A phenylalanine on a surface helix marks this site on arsenate reductase ArsC from Chromatiales. Around it lie charged helix residues and loops rich in hydrophobic side chains.

Target sequence: MSQPRRVLFVCIHNSGRSQMAEAFLNGLGGPAFVAESAGVIPRPIQPDVVRVMQEVGYDLSGVESDNIVDFFREGRLYEQVIYVCERGTEKDCPLFPGVRQTLHWPYPDPATLAGDEAKRLAALREIRDRIRERVEDWLAANAGD

The binder is a 63-residue miniprotein that meets the site with two helices.

Starting sequence: NPDREEKKRYEVLLDQKSKGLAEVYEDKSLSEEERDRRISEIEKQFFRVGREYMALRAKVAAQ

Folding the sequences together gives this model.
Amino acid sequence: MSQPRRVLFVCIHNSGRSQMAEAFLNGLGGPAFVAESAGVIPRPIQPDVVRVMQEVGYDLSGVESDNIVDFFREGRLYEQVIYVCERGTEKDCPLFPGVRQTLHWPYPDPATLAGDEAKRLAALREIRDRIRERVEDWLAANAGD
Amino acid sequence: NPDREEKKRYEVLLDQKSKGLAEVYEDKSLSEEERDRRISEIEKQFFRVGREYMALRAKVAAQ
């Protein structure tokens, strides 16, 4: 039995962007892929992120954020590491054993969205949809062994 | 073993960088420009140290 390809999504808080990317890759990638996510300073998942993900069929209530330092200590293995924070570069991502590729997919931090609730939710839905589309594109390019 | 000692020093440094980052996120006295600049600098340093830590971890595991 072949092992699934392991992908790590990283952002600062692991409370929005990386959680959405993890969920989409696990939901869309089938048994060939396993996604995890972690943050530098983990924070609880944002309620608005849970809300907008539920709208598209993903239940993230009760999801916990993970500290990337614990992943470093455990020596977890990933073929791809994808940095989804707005800042930083691919060159700054930590090297994990077995990493084939490091990518940077920048997205605004949902916690910094401005405006009233309706405007913030609309902006968050756009970020969600951009992440979903990027995961779909990545899967189409990487679905082969 | 000096490699194990250095690995422990990097663990302390990672913790210090993450705490410093959290402090910047919470510091209401900073302008948005200054906060952004300090976040960017600390993030860069954190991931550089993380990269070096992972190299040391692999070296120690091979001993």
């Amino acid at each position: 039995m072949s092992q699934p390809r392991r992908v790590l999504f990283v952002c600062i808080h692991n409370s929005g962007r990386s959680q959405m990317a993890e969920a989409f890759l696990n939901g869309l990638g089938g048994p060939a892929f396993v996604a995890e996510s972690a943050g530098v300073i983990p924070r609880p998942i944002q309620p608005d992120v849970v809300r907008v993900m539920q709208e598209v069929g993903y239940d993230l209530s009760g999801v916990e954020s993970d500290n990337i330092v614990d992943f470093f200590r455990e020596g977890r293995l990933y073929e791809q590491v994808i940095y989804v924070c707005e800042r930083g570069t691919e060159k700054d991502c930590p090297l994990f054993p077995g990493v084939r590729q490091t990518l940077h997919w920048p997205y605004p931090d949902p916690a910094t969205l401005a405006g009233d609730e309706a405007k913030r939710l609309a902006a968050l839905r756009e970020i969600r949809d951009r992440i979903r589309e990027r995961v779909e594109d990545w899967l189409a390019a990487n679905a082969g062994d | 073993n000096p490699d194990r000692e250095e690995k422990k020093r990097y663990e302390v440094l990672l913790d210090q960088k993450s705490k410093g980052l959290a402090e910047v996120y919470e510091d209401k006295s900073l302008s948005e420009e200054e906060r952004d600049r300090r976040i960017s600098e600390i993030e860069k340093q954190f991931f550089r140290v993380g990269r070096e830590y992972m190299a040391l971890r692999a070296k120690v595991a091979a001993q």

That phenylalanine, target Phe72, initially touches Leu14 on the binder's first helix and Phe46, Tyr53 and Met54 on its second. Each step below mutates the parent, meaning the best binder so far, and is judged against it. All structures and binding effects described here are predicted by computation, and none has been measured in a laboratory.

## Step 1: Phe47→Arg

Binder Phe47, on the second helix, rests against target Val40, Tyr83, Asp92, Cys93 and Pro94. With arginine there, the design is predicted to bind far more weakly. No reliable bound structure emerges, but a charged group probably suits this largely nonpolar patch poorly.

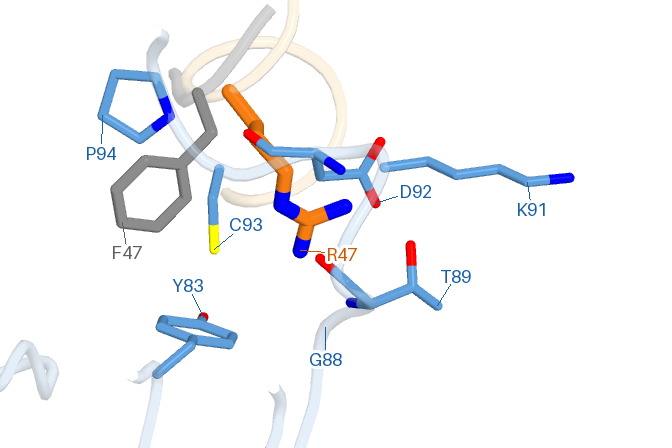
Phe47→Arg, overlaid on the parent's pose, with the old side chain in gray, the new one in orange and target residues including Tyr83, Asp92 and Pro94 in blue. Here and below, any dashes link polar atoms that lie close in one sampled model; a bond that most other predictions lack is treated as absent in the text.

## Step 2: Phe47→Leu

The same binder ring, lying against target Val40, Tyr83 and Pro94, gives way to a smaller hydrophobic side chain. Computed binding goes down sharply, and the binder's placement becomes uncertain. Since neither arginine nor leucine can stand in, the position seems to need the size or flat shape of the ring.

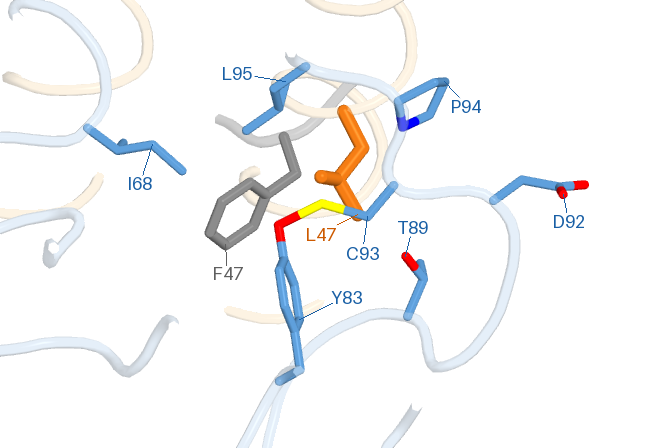
Phe47→Leu among target Ile68, Tyr83, Cys93 and Pro94.

## Step 3: Leu14→Gln

Leu14 is the first helix's contact with target Phe72. By the model, the glutamine variant is much less likely to bind. There is no dependable pose to inspect, though a polar amide is presumably a poor substitute for leucine against an aromatic ring.

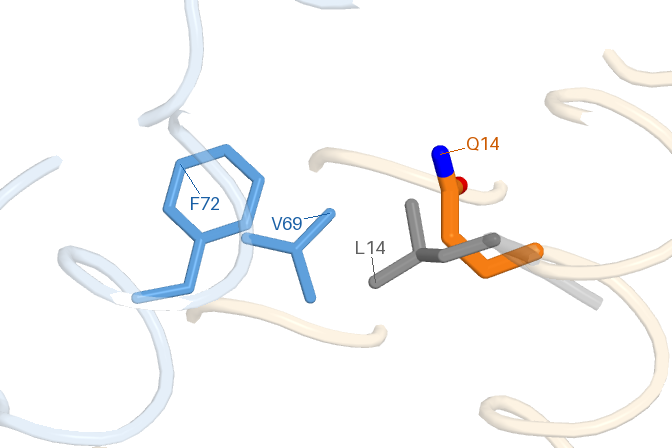
Leu14→Gln, overlaid on the parent's pose, beside target Val69 and Phe72.

## Step 4: Arg51→Tyr

On the second helix, binder Arg51 leans on target Leu95. The modelled interface deteriorates badly with tyrosine, leaving no trustworthy arrangement of the two proteins. A rigid ring may fail to fit beside the target loop where a flexible arginine can bend.

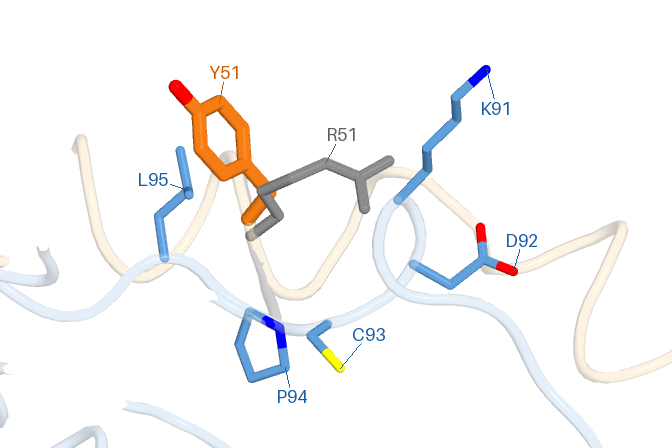
Arg51→Tyr, overlaid on the parent's pose, along the target stretch from Lys91 to Leu95.

## Step 5: Glu11→Ser

Binder Glu11, on the first helix, only grazes target Arg73. The serine variant is predicted to bind far more weakly and cannot be placed with confidence. So light a contact does not explain so large an effect. Lost charge attraction or serine's lower preference for helices might contribute.

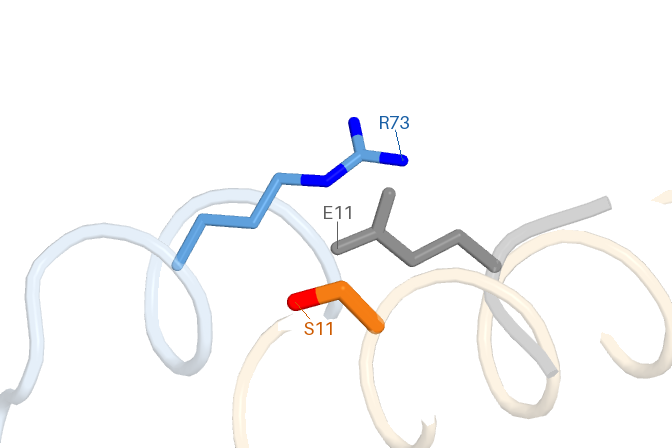
Glu11→Ser near target Arg73.

## Step 6: Ile39→Phe

The parent is still the starting design, whose Ile39 sits on the second helix and just brushes target Arg87. With phenylalanine, computed binding goes up greatly, and this variant becomes the parent.

The new ring reaches target Ile12, Val40 and Ile41, and covering these hydrophobic loop residues is the likely source of the gain. Contacts also shift elsewhere. Binder Asp15 forms a salt bridge with target Arg73, binder Tyr25 hydrogen-bonds to target His13, and binder Glu43 replaces Asp36 as the partner of target Arg87. Binder Ala22 and Phe46 lose touch with target Ile41 and Val40, respectively.

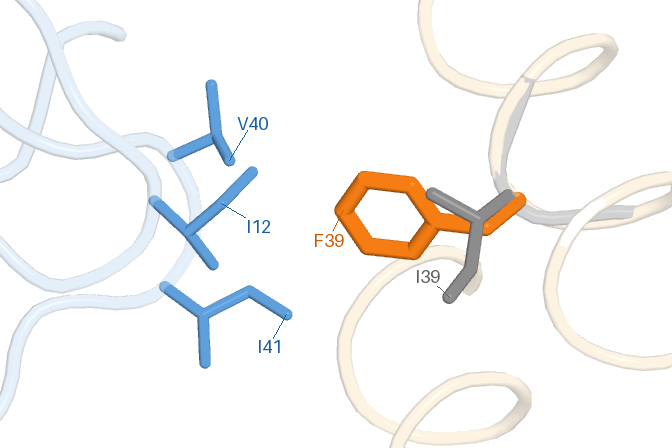
Ile39→Phe with target Ile12, Val40 and Ile41, the earlier binder overlaid on the new pose.

## Step 7: Tyr25→Glu

Binder Tyr25, on the first helix, lies across target Ile12, His13 and Ile41 and hydrogen-bonds to the histidine. Glutamate makes the design less likely to bind, by the model. It keeps a hydrogen bond to target His13 and adds a salt bridge to target Arg43, but the ring's packing is gone. Among other shifts, binder Phe47 leaves target Ile68 and Phe72. A new charge pair apparently cannot repay the lost nonpolar contact.

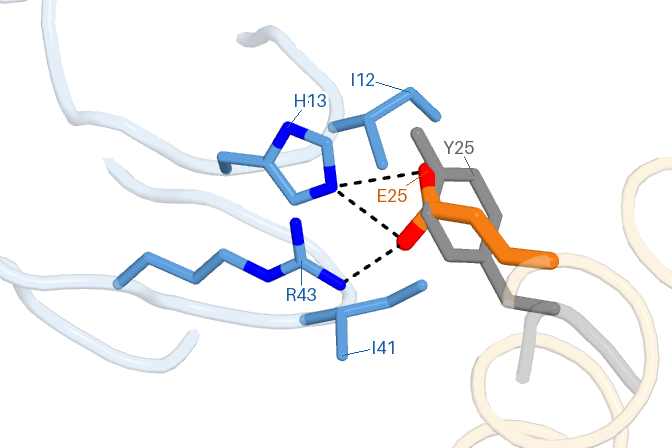
Tyr25→Glu beside target Ile12, His13, Ile41 and Arg43.

## Step 8: Phe46→Leu

From the second helix, binder Phe46 presses on target Ile68, Val69 and Phe72. The modelled interface improves with leucine, and the mutation is carried forward. Leu46 touches only target Val69, while binder Leu21 gains contact with target Val40. A smaller side chain may let the binder settle more comfortably against the target helix, even though this position itself touches less.

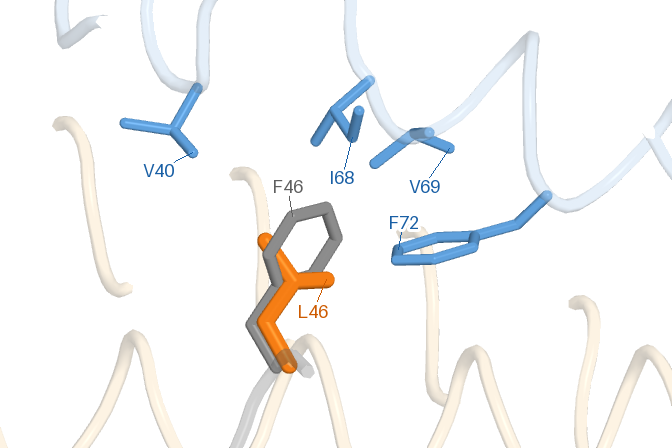
Phe46→Leu facing target Val40, Ile68, Val69 and Phe72.

## Step 9: Lys28→Asp + Met54→Arg

Lys28, in the binder's loop, has no lasting contact with the target, whereas Met54 on the second helix nestles against target Phe72, Gly75 and Pro97. Together the mutations send computed binding steeply down. Arg54 lies along target Leu95, Phe96 and Pro97 and hydrogen-bonds to the Leu95 backbone. Its departure from target Phe72 is a plausible cause, but the charge reversal in the loop cannot be excluded.

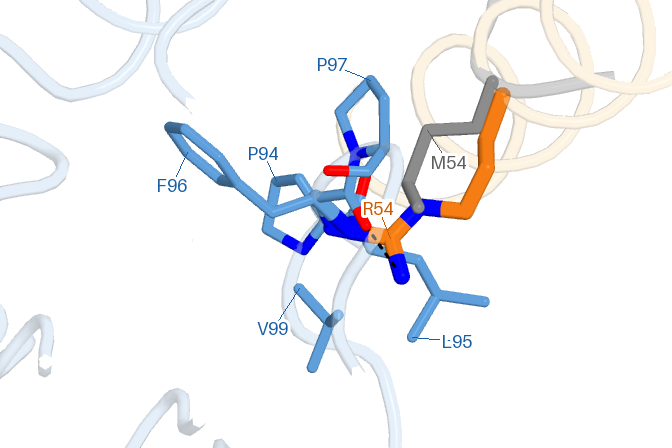
Met54→Arg near target Leu95, Phe96 and Pro97, the earlier binder overlaid on the new pose.

## Step 10: Tyr53→Asn

Binder Tyr53, also on the second helix, covers target Phe72 and Arg73. The asparagine variant is predicted to bind much more weakly. Asn53 trades that packing for a hydrogen bond to the backbone of target Phe72, and binder Arg57 loses its hold on target Glu74 and Gly75. The large ring probably both buries target surface and helps keep this end of the helix seated.

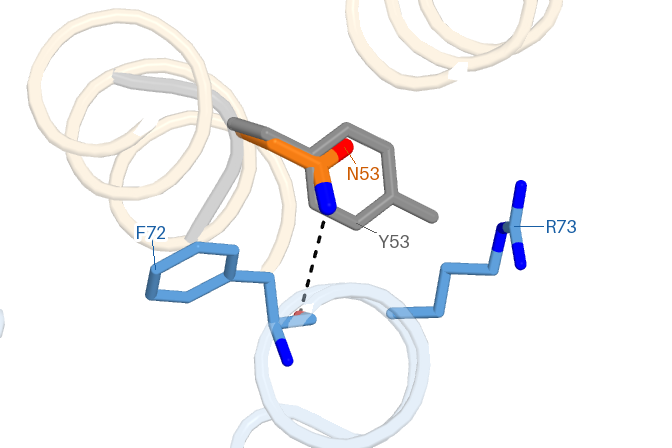
Tyr53→Asn next to target Phe72 and Arg73.

## Step 11: Leu46→Ser + Tyr53→Gly

In the parent, Leu46 touches target Val69, and Tyr53 touches target Phe72 and Arg73. The model makes this double mutant far less likely to bind and gives it no reliable pose. Both mutations remove nonpolar surface facing the target helix, and glycine may also loosen the binder's own helix. Their shares of the loss cannot be separated.

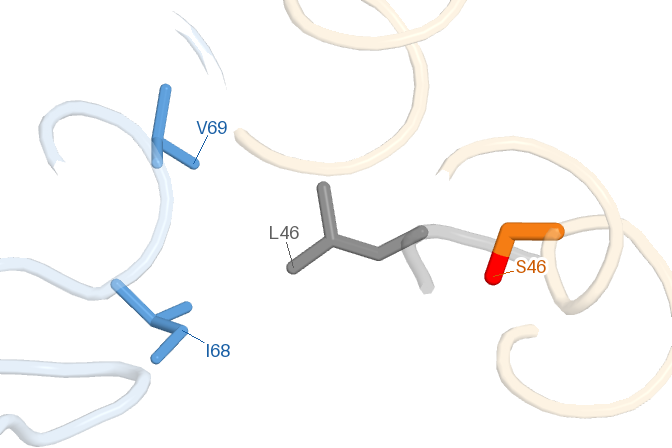
Leu46→Ser, overlaid on the parent's pose, by target Ile68 and Val69.

## Step 12: Tyr10→Lys + Asp15→Trp

Both positions lie on the binder's first helix, where Tyr10 makes no consistent target contact and Asp15 forms a salt bridge with target Arg73. The variant is predicted to bind more tightly, and both mutations pass into the parent.

Trp15 spreads over target Asn67, Val69, Asp70 and Arg73. Binder Glu11 takes over the salt bridge to Arg73, and binder Ser18 gains a hydrogen bond to Asn67, while binder Leu46 loses its contact with Val69. Lys10 stays clear of the target, so the broad indole ring is the likelier contributor, although neither mutation is tested alone.

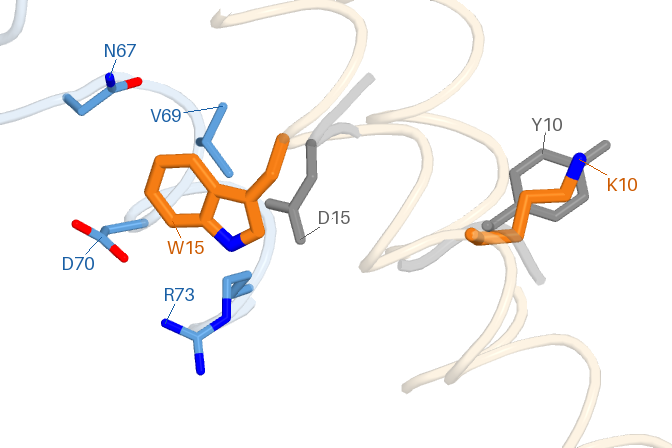
Tyr10→Lys + Asp15→Trp with target Asn67, Val69, Asp70 and Arg73.

## Step 13: Ser40→Asn

Binder Ser40 sits on the second helix without a regular partner on the target. Computed binding is essentially unchanged with asparagine, and the parent keeps serine. Asn40 finds no partner either, which suggests that this position is peripheral to the interface.

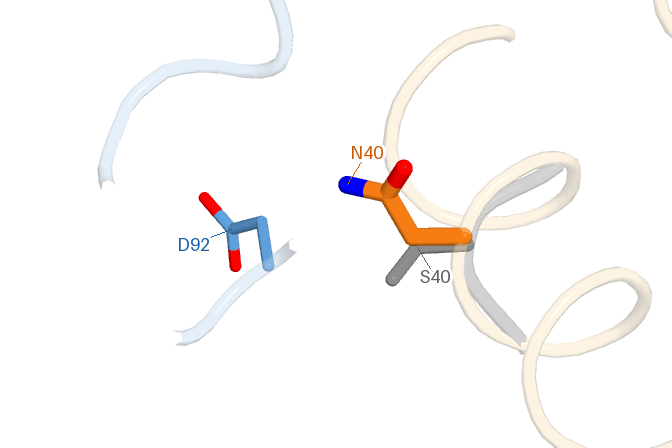
Ser40→Asn shown with target Asp92.

## Step 14: Trp15→Tyr + Ala22→Met

Binder Trp15 lies over target Asn67, Val69, Asp70 and Arg73, and two turns along the helix Ala22 touches target Ile41. The modelled interface deteriorates severely. Tyr15 hydrogen-bonds to target Asp70 and Arg73 but packs against only Val69 and Arg73, and binder Leu14 loses target Val69. Met22 still meets target Ile41. Reduced coverage by the smaller ring, crowding by methionine, or both could be responsible.

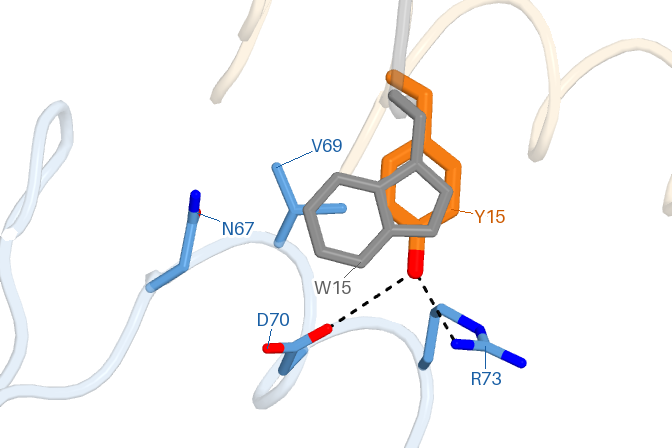
Trp15→Tyr against target Asn67, Val69, Asp70 and Arg73.

## Step 15: Phe39→Tyr

This mutation adds a hydroxyl to the binder ring that now rests on target Ile12 and Ile41. By the model, the variant is about as likely to bind as the parent, which is retained. Tyr39 makes only glancing contact with target Ile12, Val40, Ile41 and Arg87, while binder Arg51 gains a hydrogen bond to the backbone of target Leu95. Either ring seems to occupy this space adequately.

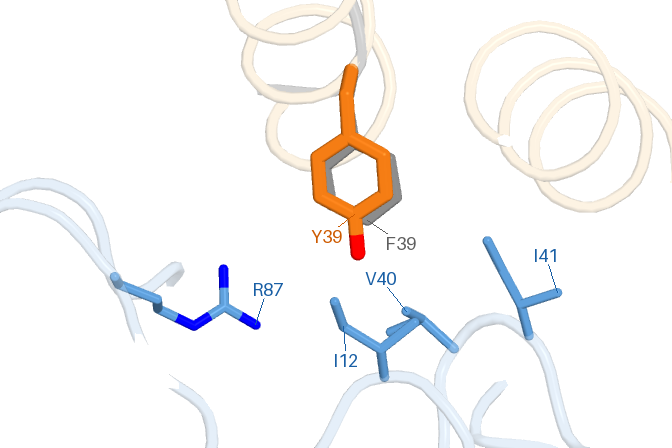
Phe39→Tyr among target Ile12, Val40, Ile41 and Arg87.

## Step 16: Gly50→Ser

Binder Gly50, within the second helix, comes just within reach of target Phe72 and Pro97. With serine, computed binding goes down heavily, and no convincing complex is predicted. The helix probably passes so close to the target here that even a small side chain gets in the way.

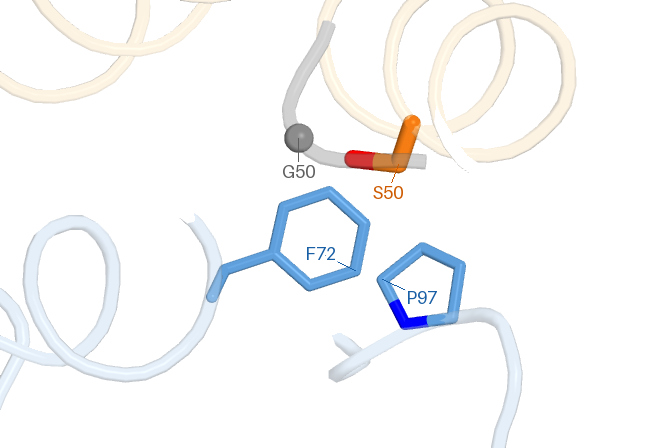
Gly50→Ser near target Phe72 and Pro97.

## Step 17: Tyr25→Trp

A larger ring replaces binder Tyr25, which contacts target Ile12 and Ile41 and both touches and hydrogen-bonds to target His13. Predicted binding holds roughly level, so tyrosine stays. Trp25 covers the same residues without the hydrogen bond, and nearby packing shifts toward target Val40. Taken with the glutamate variant, this suggests that aromatic coverage matters more here than the bond to the histidine.

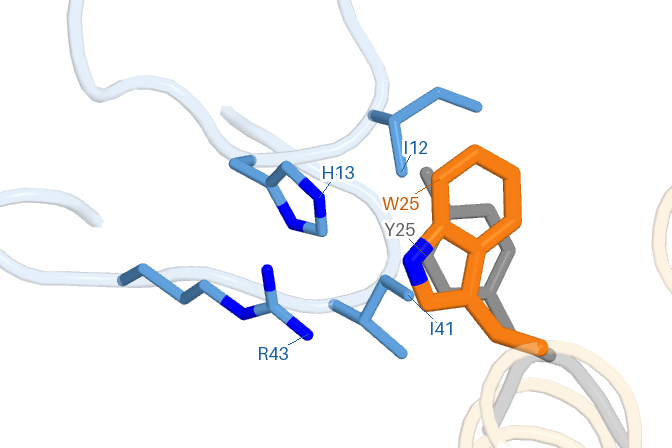
Tyr25→Trp beside target Ile12, His13, Ile41 and Arg43.

## Step 18: Tyr25→Ser + Gly50→Tyr

One mutation removes the binder ring lying on target Ile12, His13 and Ile41, and the other adds a ring where glycine skims target Phe72 and Pro97. The resulting design is predicted to bind far more weakly, with no dependable pose. Lost packing at position 25 and crowding at position 50 would each agree with earlier steps, but this pair cannot distinguish them.

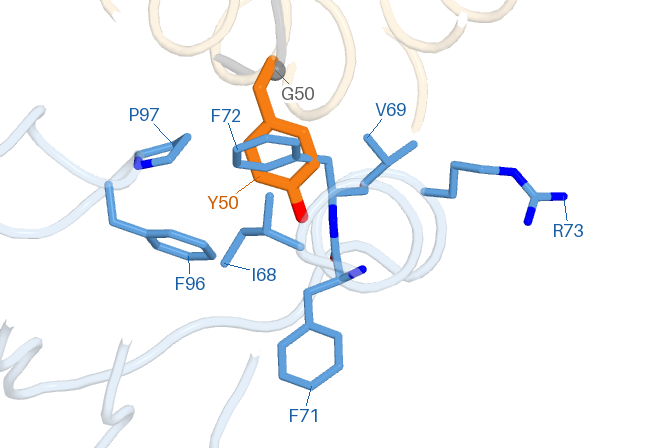
Gly50→Tyr, overlaid on the parent's pose, with target residues including Ile68, Phe72, Phe96 and Pro97.

## The best design and what the target favors

The best design is the one from step 12, which carries Tyr10→Lys + Asp15→Trp + Ile39→Phe + Phe46→Leu. It is predicted to bind far more tightly than the starting design, and its interface is modelled with confidence.

Final sequence: NPDREEKKRKEVLLWQKSKGLAEVYEDKSLSEEERDRRFSEIEKQLFRVGREYMALRAKVAAQ

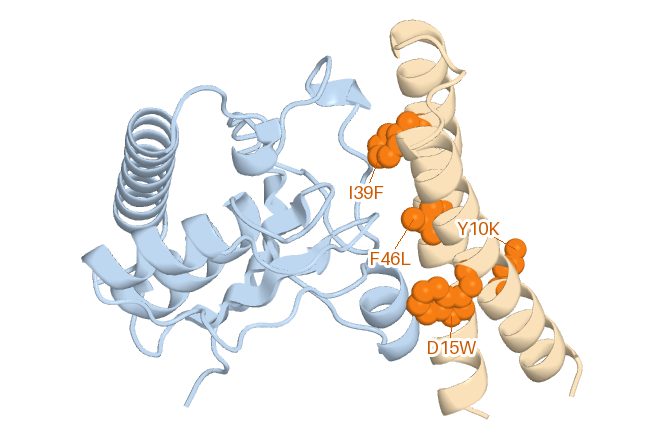
The whole final complex, with the target in pale blue, the binder in pale orange and the side chains that differ from the start as orange spheres.

The predictions favor a binder that surrounds target Phe72 with nonpolar surface, supplied here by Leu14, Leu46, Phe47, Tyr53 and Met54. Size matters at these binder positions: 47 and 53 do best with their aromatic rings, 46 prefers leucine to phenylalanine, and neighboring 50 appears to have room only for glycine.

Target Ile12, His13, Val40 and Ile41 form a second patch, which favors aromatic side chains at binder positions 39 (phenylalanine or tyrosine) and 25 (tyrosine or tryptophan). Along the target helix, the favored arrangement has tryptophan at binder position 15 and glutamate at 11, paired with target Arg73. Other polar contacts accompany this packing but are not tested directly, including salt bridges from binder Glu26 to target Arg43 and from binder Glu43 to target Arg87.

The predictions argue against shortening binder Glu11 to serine, putting tyrosine at 51 or adding a side chain at 50. Above all, they disfavor exchanging a well-packed hydrophobic side chain for a polar or charged one, even when the replacement finds a new hydrogen bond or salt bridge.